# Antibody Fv designs against a bacterial core-binding domain

The target was a bacterial core-binding (CB) domain-containing protein.

Target sequence: MESGNATIEPKPQKLLDRVRSAIRLRHYSPRTEEAYVGWIRRFVFFHHKRHPTEMGDAEVRQFLSDLAEKQSVSASTQNQALNALVFLYREVLQLPLGKMEPFVRAKRPKNLPLC

Starting Fv, with the heavy and light chains each numbered sequentially: VH: EVQLVQSGAEVKKPGASVKVSCKASGYSFGGGFMYWVRQAPGQGLEWIGEISDDFDFENFNEKFKSRATLTVDTSTSTAYLELSSLRSEDTAVYYCARGAPMDYWGQGTLVTVSS VL: DIQMTQSPSSLSASVGDRVTITCKASQNINRYLAWFQQKPGKAPKGLIYSASTLQSGVPSRFSGSGSGTDFTLTISSLQPEDFATYYCQQDFETSITFGQGTKVEIK

All structures and binding effects described here were computed rather than measured and, however plausible, remain predictions.

## Heavy-chain loops and light-chain contacts

With heavy D53Q/light Y49Q, predicted affinity for the target fell sharply. Heavy D53 had formed a salt bridge with target K14, and the framework residue light Y49 had lain against target R50 and hydrogen-bonded to it. The glutamines removed a charge and an aromatic ring together, and no reliable complex emerged. The starting Fv remained the current lead.

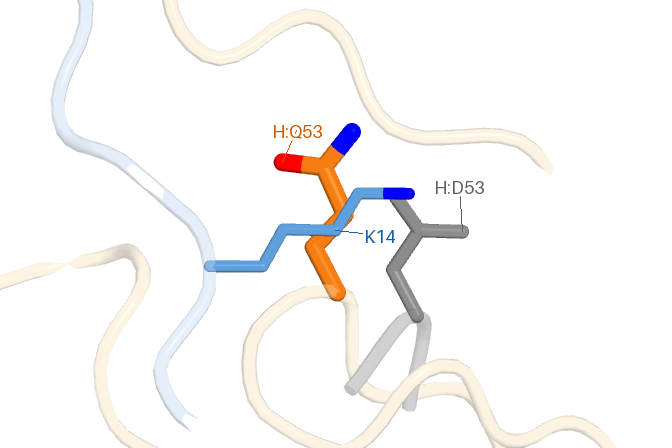
Heavy D53Q near target K14, with the old side chain in gray, the new one in orange and target residues in blue. Throughout, dashed lines are the polar contacts of just the one model drawn; the text follows the consensus of the predictions, so the two can differ.

The verdict on heavy F33L was greatly reduced binding in the model. Heavy F33, in CDR-H1, had rested against target F45 and K49, and the leucine design could not be placed with confidence. Since this edit stood alone, hydrophobicity was evidently not enough; the broad, flat ring probably mattered.

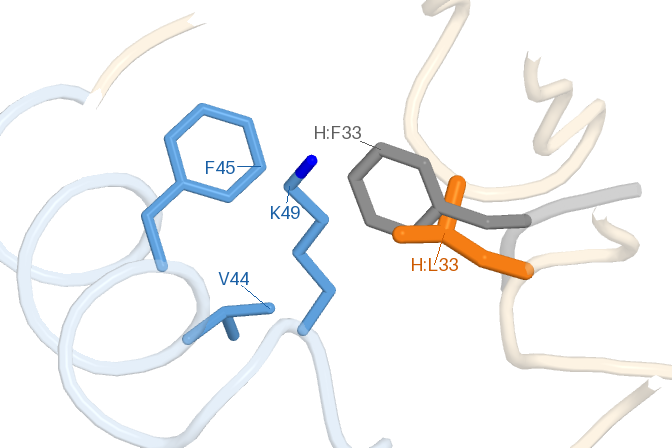
Heavy F33L with target V44, F45 and K49.

With heavy F57M/light Y49K introduced, computed affinity dropped steeply. Heavy F57, in CDR-H2, had met the ring of target F45. Methionine gave up that aromatic pairing, while lysine put a positive charge where light Y49 had faced target R50. Either could have hurt, and the binding mode was left uncertain.

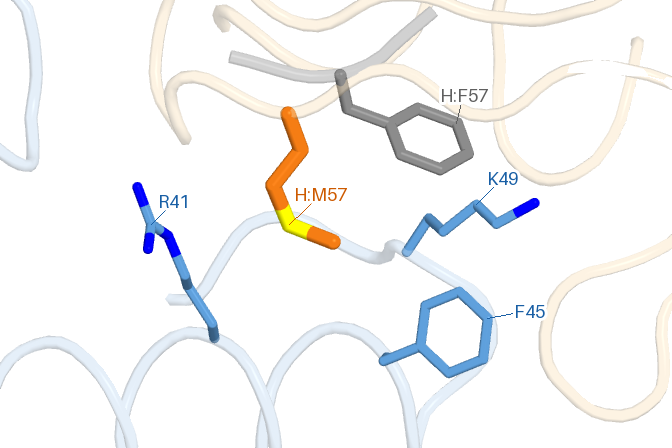
Heavy F57M with target R41, F45 and K49.

The heavy E50N/light Y32R design was predicted to be a severely impaired binder. Heavy E50 had made a salt bridge with target K49, and light Y32, in CDR-L1, had contacted target H48. No dependable pose was found. Removing an acid and adding an arginine both seemed ill suited to this basic target loop.

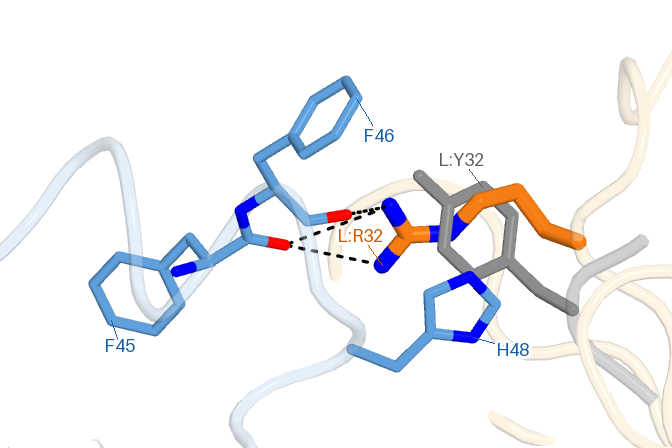
Light Y32R with target F45, F46 and H48.

In our computational screen, heavy D54I/light Y49M was predicted to weaken binding greatly. Heavy D54 had lain against target K14 and L15 and hydrogen-bonded to the L15 backbone. Isoleucine cannot make a side-chain hydrogen bond, and methionine lacks the ring and hydroxyl of light Y49. Without a credible complex, the two effects could not be separated.

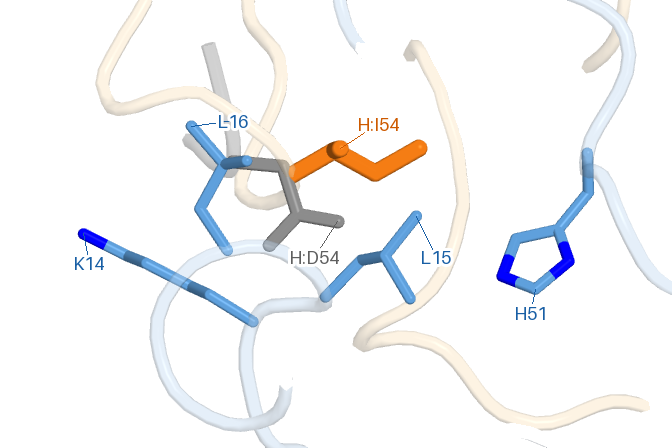
Heavy D54I with target K14, L15, L16 and H51.

With heavy D54N/light Y49R, modelled affinity fell, though less drastically. Asparagine keeps the size of aspartate and some of its hydrogen-bonding capacity, which may have softened the loss near target L15. Arginine, however, brought like charge to the site facing target R50. The pose was again unresolved, so both readings were tentative.

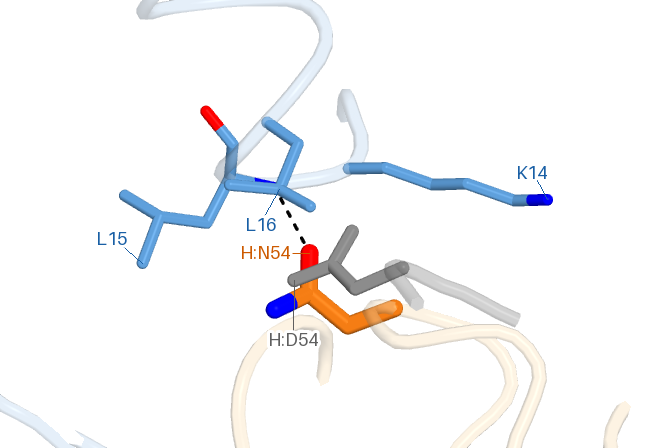
Heavy D54N with target K14, L15 and L16.

## The CDR-H1 region

The verdict on heavy G30F/F33A was much poorer predicted binding. Heavy G30 had only grazed target Q13, K14 and L15, and phenylalanine added considerable bulk there. Alanine removed the ring that had met target F45 and K49. No trustworthy complex resulted, consistent with the earlier replacement of heavy F33, although the new bulk may also have contributed.

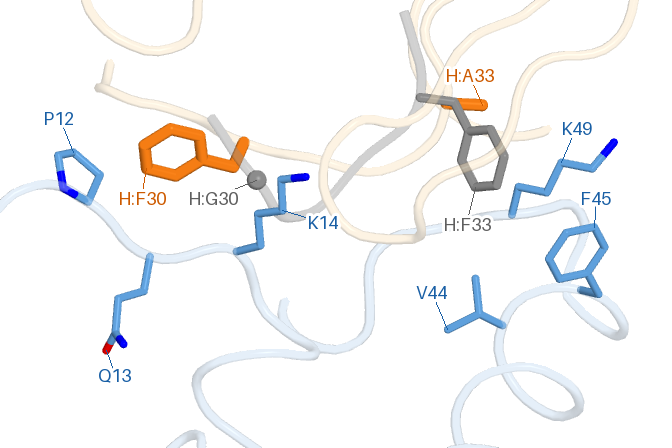
Heavy G30F/F33A with target P12, Q13, K14, V44, F45 and K49.

With heavy S28T/G31Q introduced, predicted affinity rose, and this design became the current lead. Heavy S28 had brushed target Q13, and heavy G31 had brushed target L15 and H51, but neither replacement kept a steady contact. Elsewhere, heavy Y35 came to rest against target K49. The gain may have been indirect, perhaps through the shape of the loop, and could not be assigned to either edit.

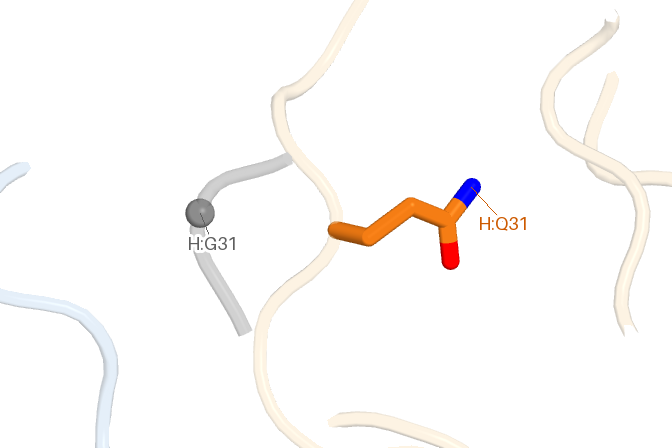
Heavy G31Q, with the old binder laid onto the new pose and no target residue close enough to be drawn.

The heavy F29Y/light T53I design was modelled as an improved binder and replaced the current lead. Heavy F29 had made no consistent contact, whereas the tyrosine, longer by a hydroxyl, reached target T53. Light position 53, in CDR-L2, had no stable contact before or after. The tyrosine offered the more visible explanation, but it was not tested alone.

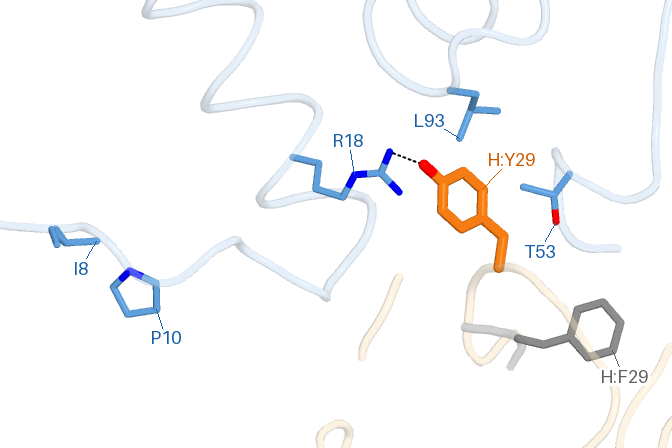
Heavy F29Y with target I8, P10, R18, T53 and L93.

## CDR-H2 and the surface around target L15

In the screen, heavy F55W was predicted to weaken binding substantially. In the current lead, heavy F55 sat among target L15, L16, V44, H51 and P52, with a backbone hydrogen bond to target R41. Tryptophan kept that bond and reached target I40 and F45, but lost H51.

Heavy D54 also lost its hydrogen bonds to target L16 and H51, and heavy A100 moved from target R50 to K49. New contacts from heavy F57 to target K49 and from light D91 to target H48 did not compensate. The larger ring appeared to gain surface at the cost of its neighbor's hydrogen bonds.

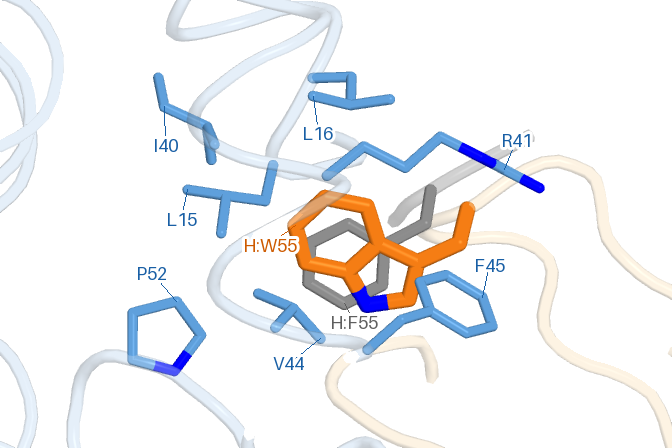
Heavy F55W with target L15, L16, I40, R41, V44, F45 and P52.

With heavy D53Y/F55Y, expected affinity declined sharply, and no convincing pose remained. The first tyrosine added bulk beside target K14. The second introduced a hydroxyl into the largely nonpolar site around target L15, L16 and V44. A close fit for phenylalanine would account for this and the tryptophan result, although the companion edit clouded the inference.

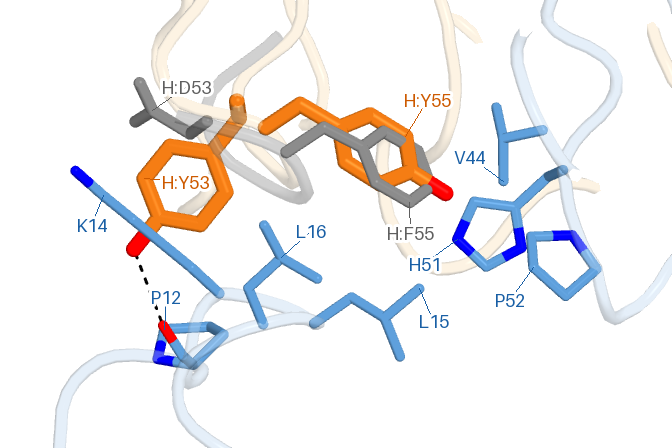
Heavy D53Y/F55Y with target P12, K14, L15, L16, V44, H51 and P52.

The verdict on heavy D53P was improved binding in the model, and it was carried into the current lead. By this stage heavy D53 touched target K14 without its original salt bridge, so the charge may have been contributing little. Proline kept the contact. No new interaction explained the gain, but proline restricts the backbone and may have steadied the loop leading into heavy D54 and F55.

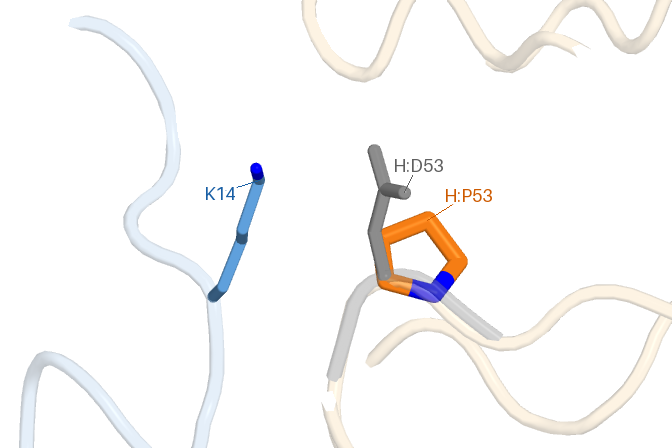
Heavy D53P beside target K14.

With heavy Y35D/P53Q introduced, computed affinity fell a long way. Heavy Y35, in CDR-H1, by then touched target K49 only lightly, and heavy P53 lay against target K14. The edits removed an aromatic side chain and the proline's constraint, and the complex could not be modelled reliably. An added acid near target K49 was not enough to preserve it.

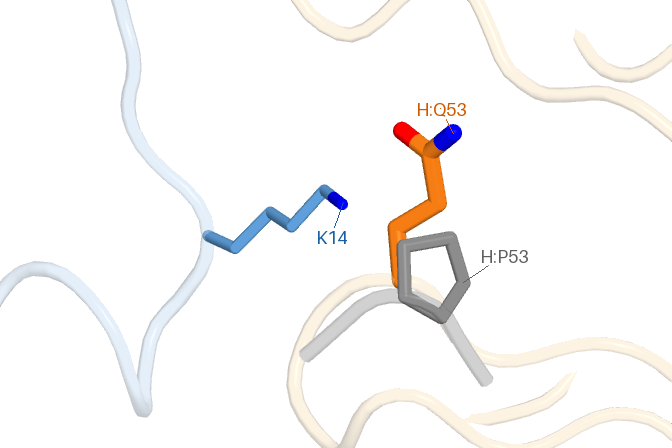
Heavy P53Q beside target K14.

The heavy D54I/A100Q design was a far weaker binder by prediction. Heavy D54 now hydrogen-bonded to target H51 and the L15 backbone, and its own backbone paired with that of target L16. Isoleucine could not reproduce the side-chain bonds, while glutamine enlarged the small CDR-H3 residue that had met target R50. The pose was too uncertain to apportion the loss.

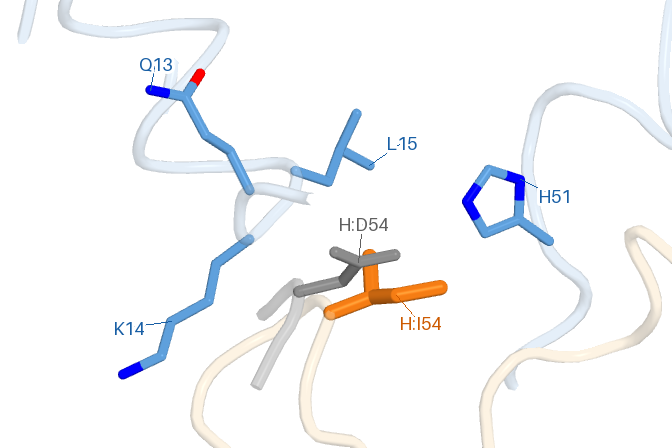
Heavy D54I with target Q13, K14, L15 and H51.

In our screen, heavy Y29F/D54E was predicted to reduce binding greatly. The restored heavy F29 touched target P12 instead of T53. Heavy E54 met target K14 and kept the bond to the L15 backbone, but lost those to L16 and H51. Heavy P53 also left target K14, and heavy F55 left target H51 and P52. The extra methylene plausibly displaced the loop despite the conserved charge, though the reversion may have shared the cost.

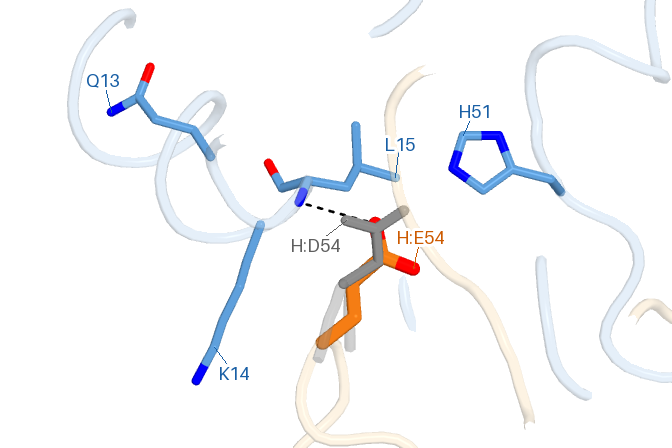
Heavy D54E with target Q13, K14, L15 and H51.

With heavy D54Y/D56S, predicted affinity dropped heavily. Tyrosine put a large ring where the short aspartate had bonded to target L15, L16 and H51. Serine removed an acid that had skimmed target L16 and R41. No reliable pose was obtained, and the outcome matched the losses seen with the other paired edits at heavy position 54.

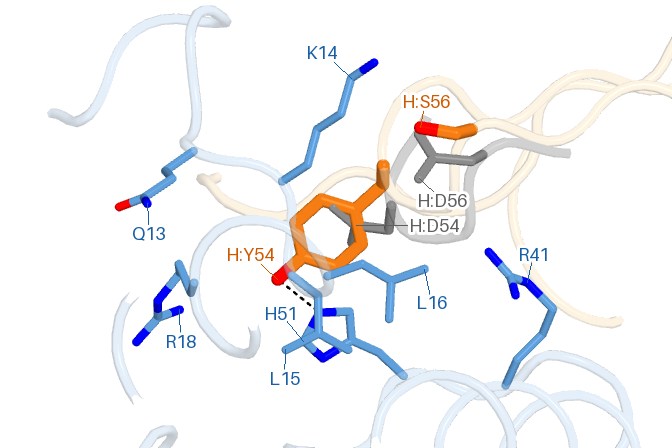
Heavy D54Y/D56S with target Q13, K14, L15, L16, R18, R41 and H51.

## The target loop from H48 to R50

The verdict on heavy Y35R/light Y49R was greatly reduced predicted binding. The tyrosines had been near target K49 and H48, respectively. Heavy R35 now lay close to target K49 and light R49 close to target R50, suggesting repulsion at both sites.

The pose shifted. Heavy F55 exchanged target H51 and P52 for F45, and light Y32 lost its hydrogen bond to the target F46 backbone. Added contacts from heavy Y29 to target R18 and from heavy E50 to target K49 did not offset these changes.

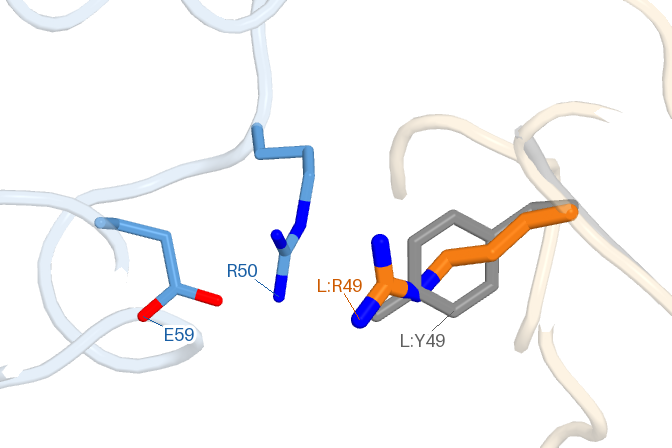
Light Y49R with target R50 and E59, the old binder laid onto the new pose.

With light R31N introduced, modelled affinity held about steady, and the current lead kept its arginine. Light R31, in CDR-L1, had lain against target H48 and hydrogen-bonded to it and to the target F46 backbone. Asparagine retained only the bond to H48, and light Y49 and S50 no longer rested against that histidine. These peripheral contacts apparently mattered little, or their loss was balanced by shedding a positive charge.

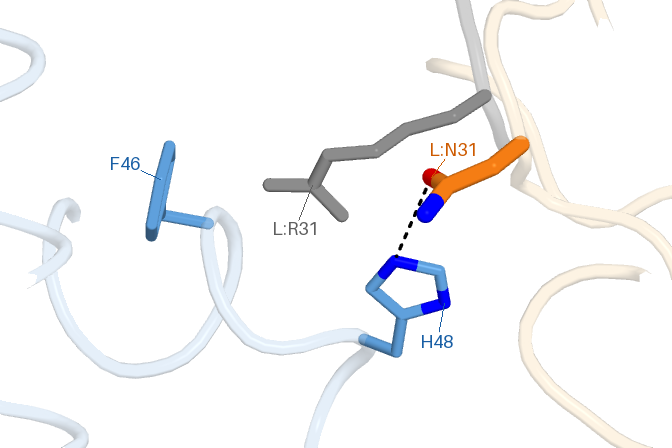
Light R31N with target F46 and H48.

## The interface as a whole

The best design carried heavy S28T/F29Y/G31Q/D53P and light T53I. It was predicted to bind far better than the starting Fv, with moderate confidence in its interface.

Final sequence: VH: EVQLVQSGAEVKKPGASVKVSCKASGYTYGQGFMYWVRQAPGQGLEWIGEISPDFDFENFNEKFKSRATLTVDTSTSTAYLELSSLRSEDTAVYYCARGAPMDYWGQGTLVTVSS VL: DIQMTQSPSSLSASVGDRVTITCKASQNINRYLAWFQQKPGKAPKGLIYSASILQSGVPSRFSGSGSGTDFTLTISSLQPEDFATYYCQQDFETSITFGQGTKVEIK

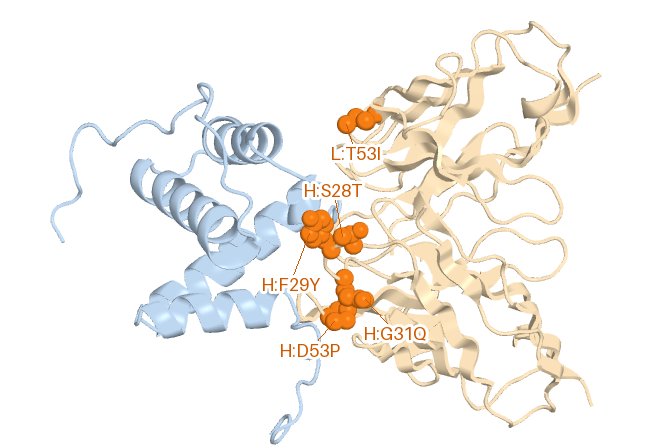
The final complex, with the target in pale blue, the binder in pale orange and side chains that differ from the start as orange spheres.

The predictions favored a closely fitted CDR-H2: proline at heavy 53 beside target K14, aspartate at heavy 54 bonding to target L15, L16 and H51, and phenylalanine at heavy 55 against target L15, V44, H51 and P52. They also favored an aromatic ring at heavy 33 against target F45 and K49. Single edits supported the choices at heavy 33, 53 and 55, whereas the case for heavy D54 rested on paired edits.

The best model also kept heavy F57 against target F45, heavy Y29 against target T53 and the small heavy A100 against target R50. Heavy E50 and light D91 formed salt bridges with target K49, while light Y32, Y49 and S50 surrounded target H48. Light position 31 tolerated a shorter polar side chain.

The predictions argued against enlarging heavy 54 or 55, trading the interface aromatics for nonaromatic residues, and adding positive charge opposite target K49 and R50. Overall, they favored preserving the central contacts and refining the loop positions around them.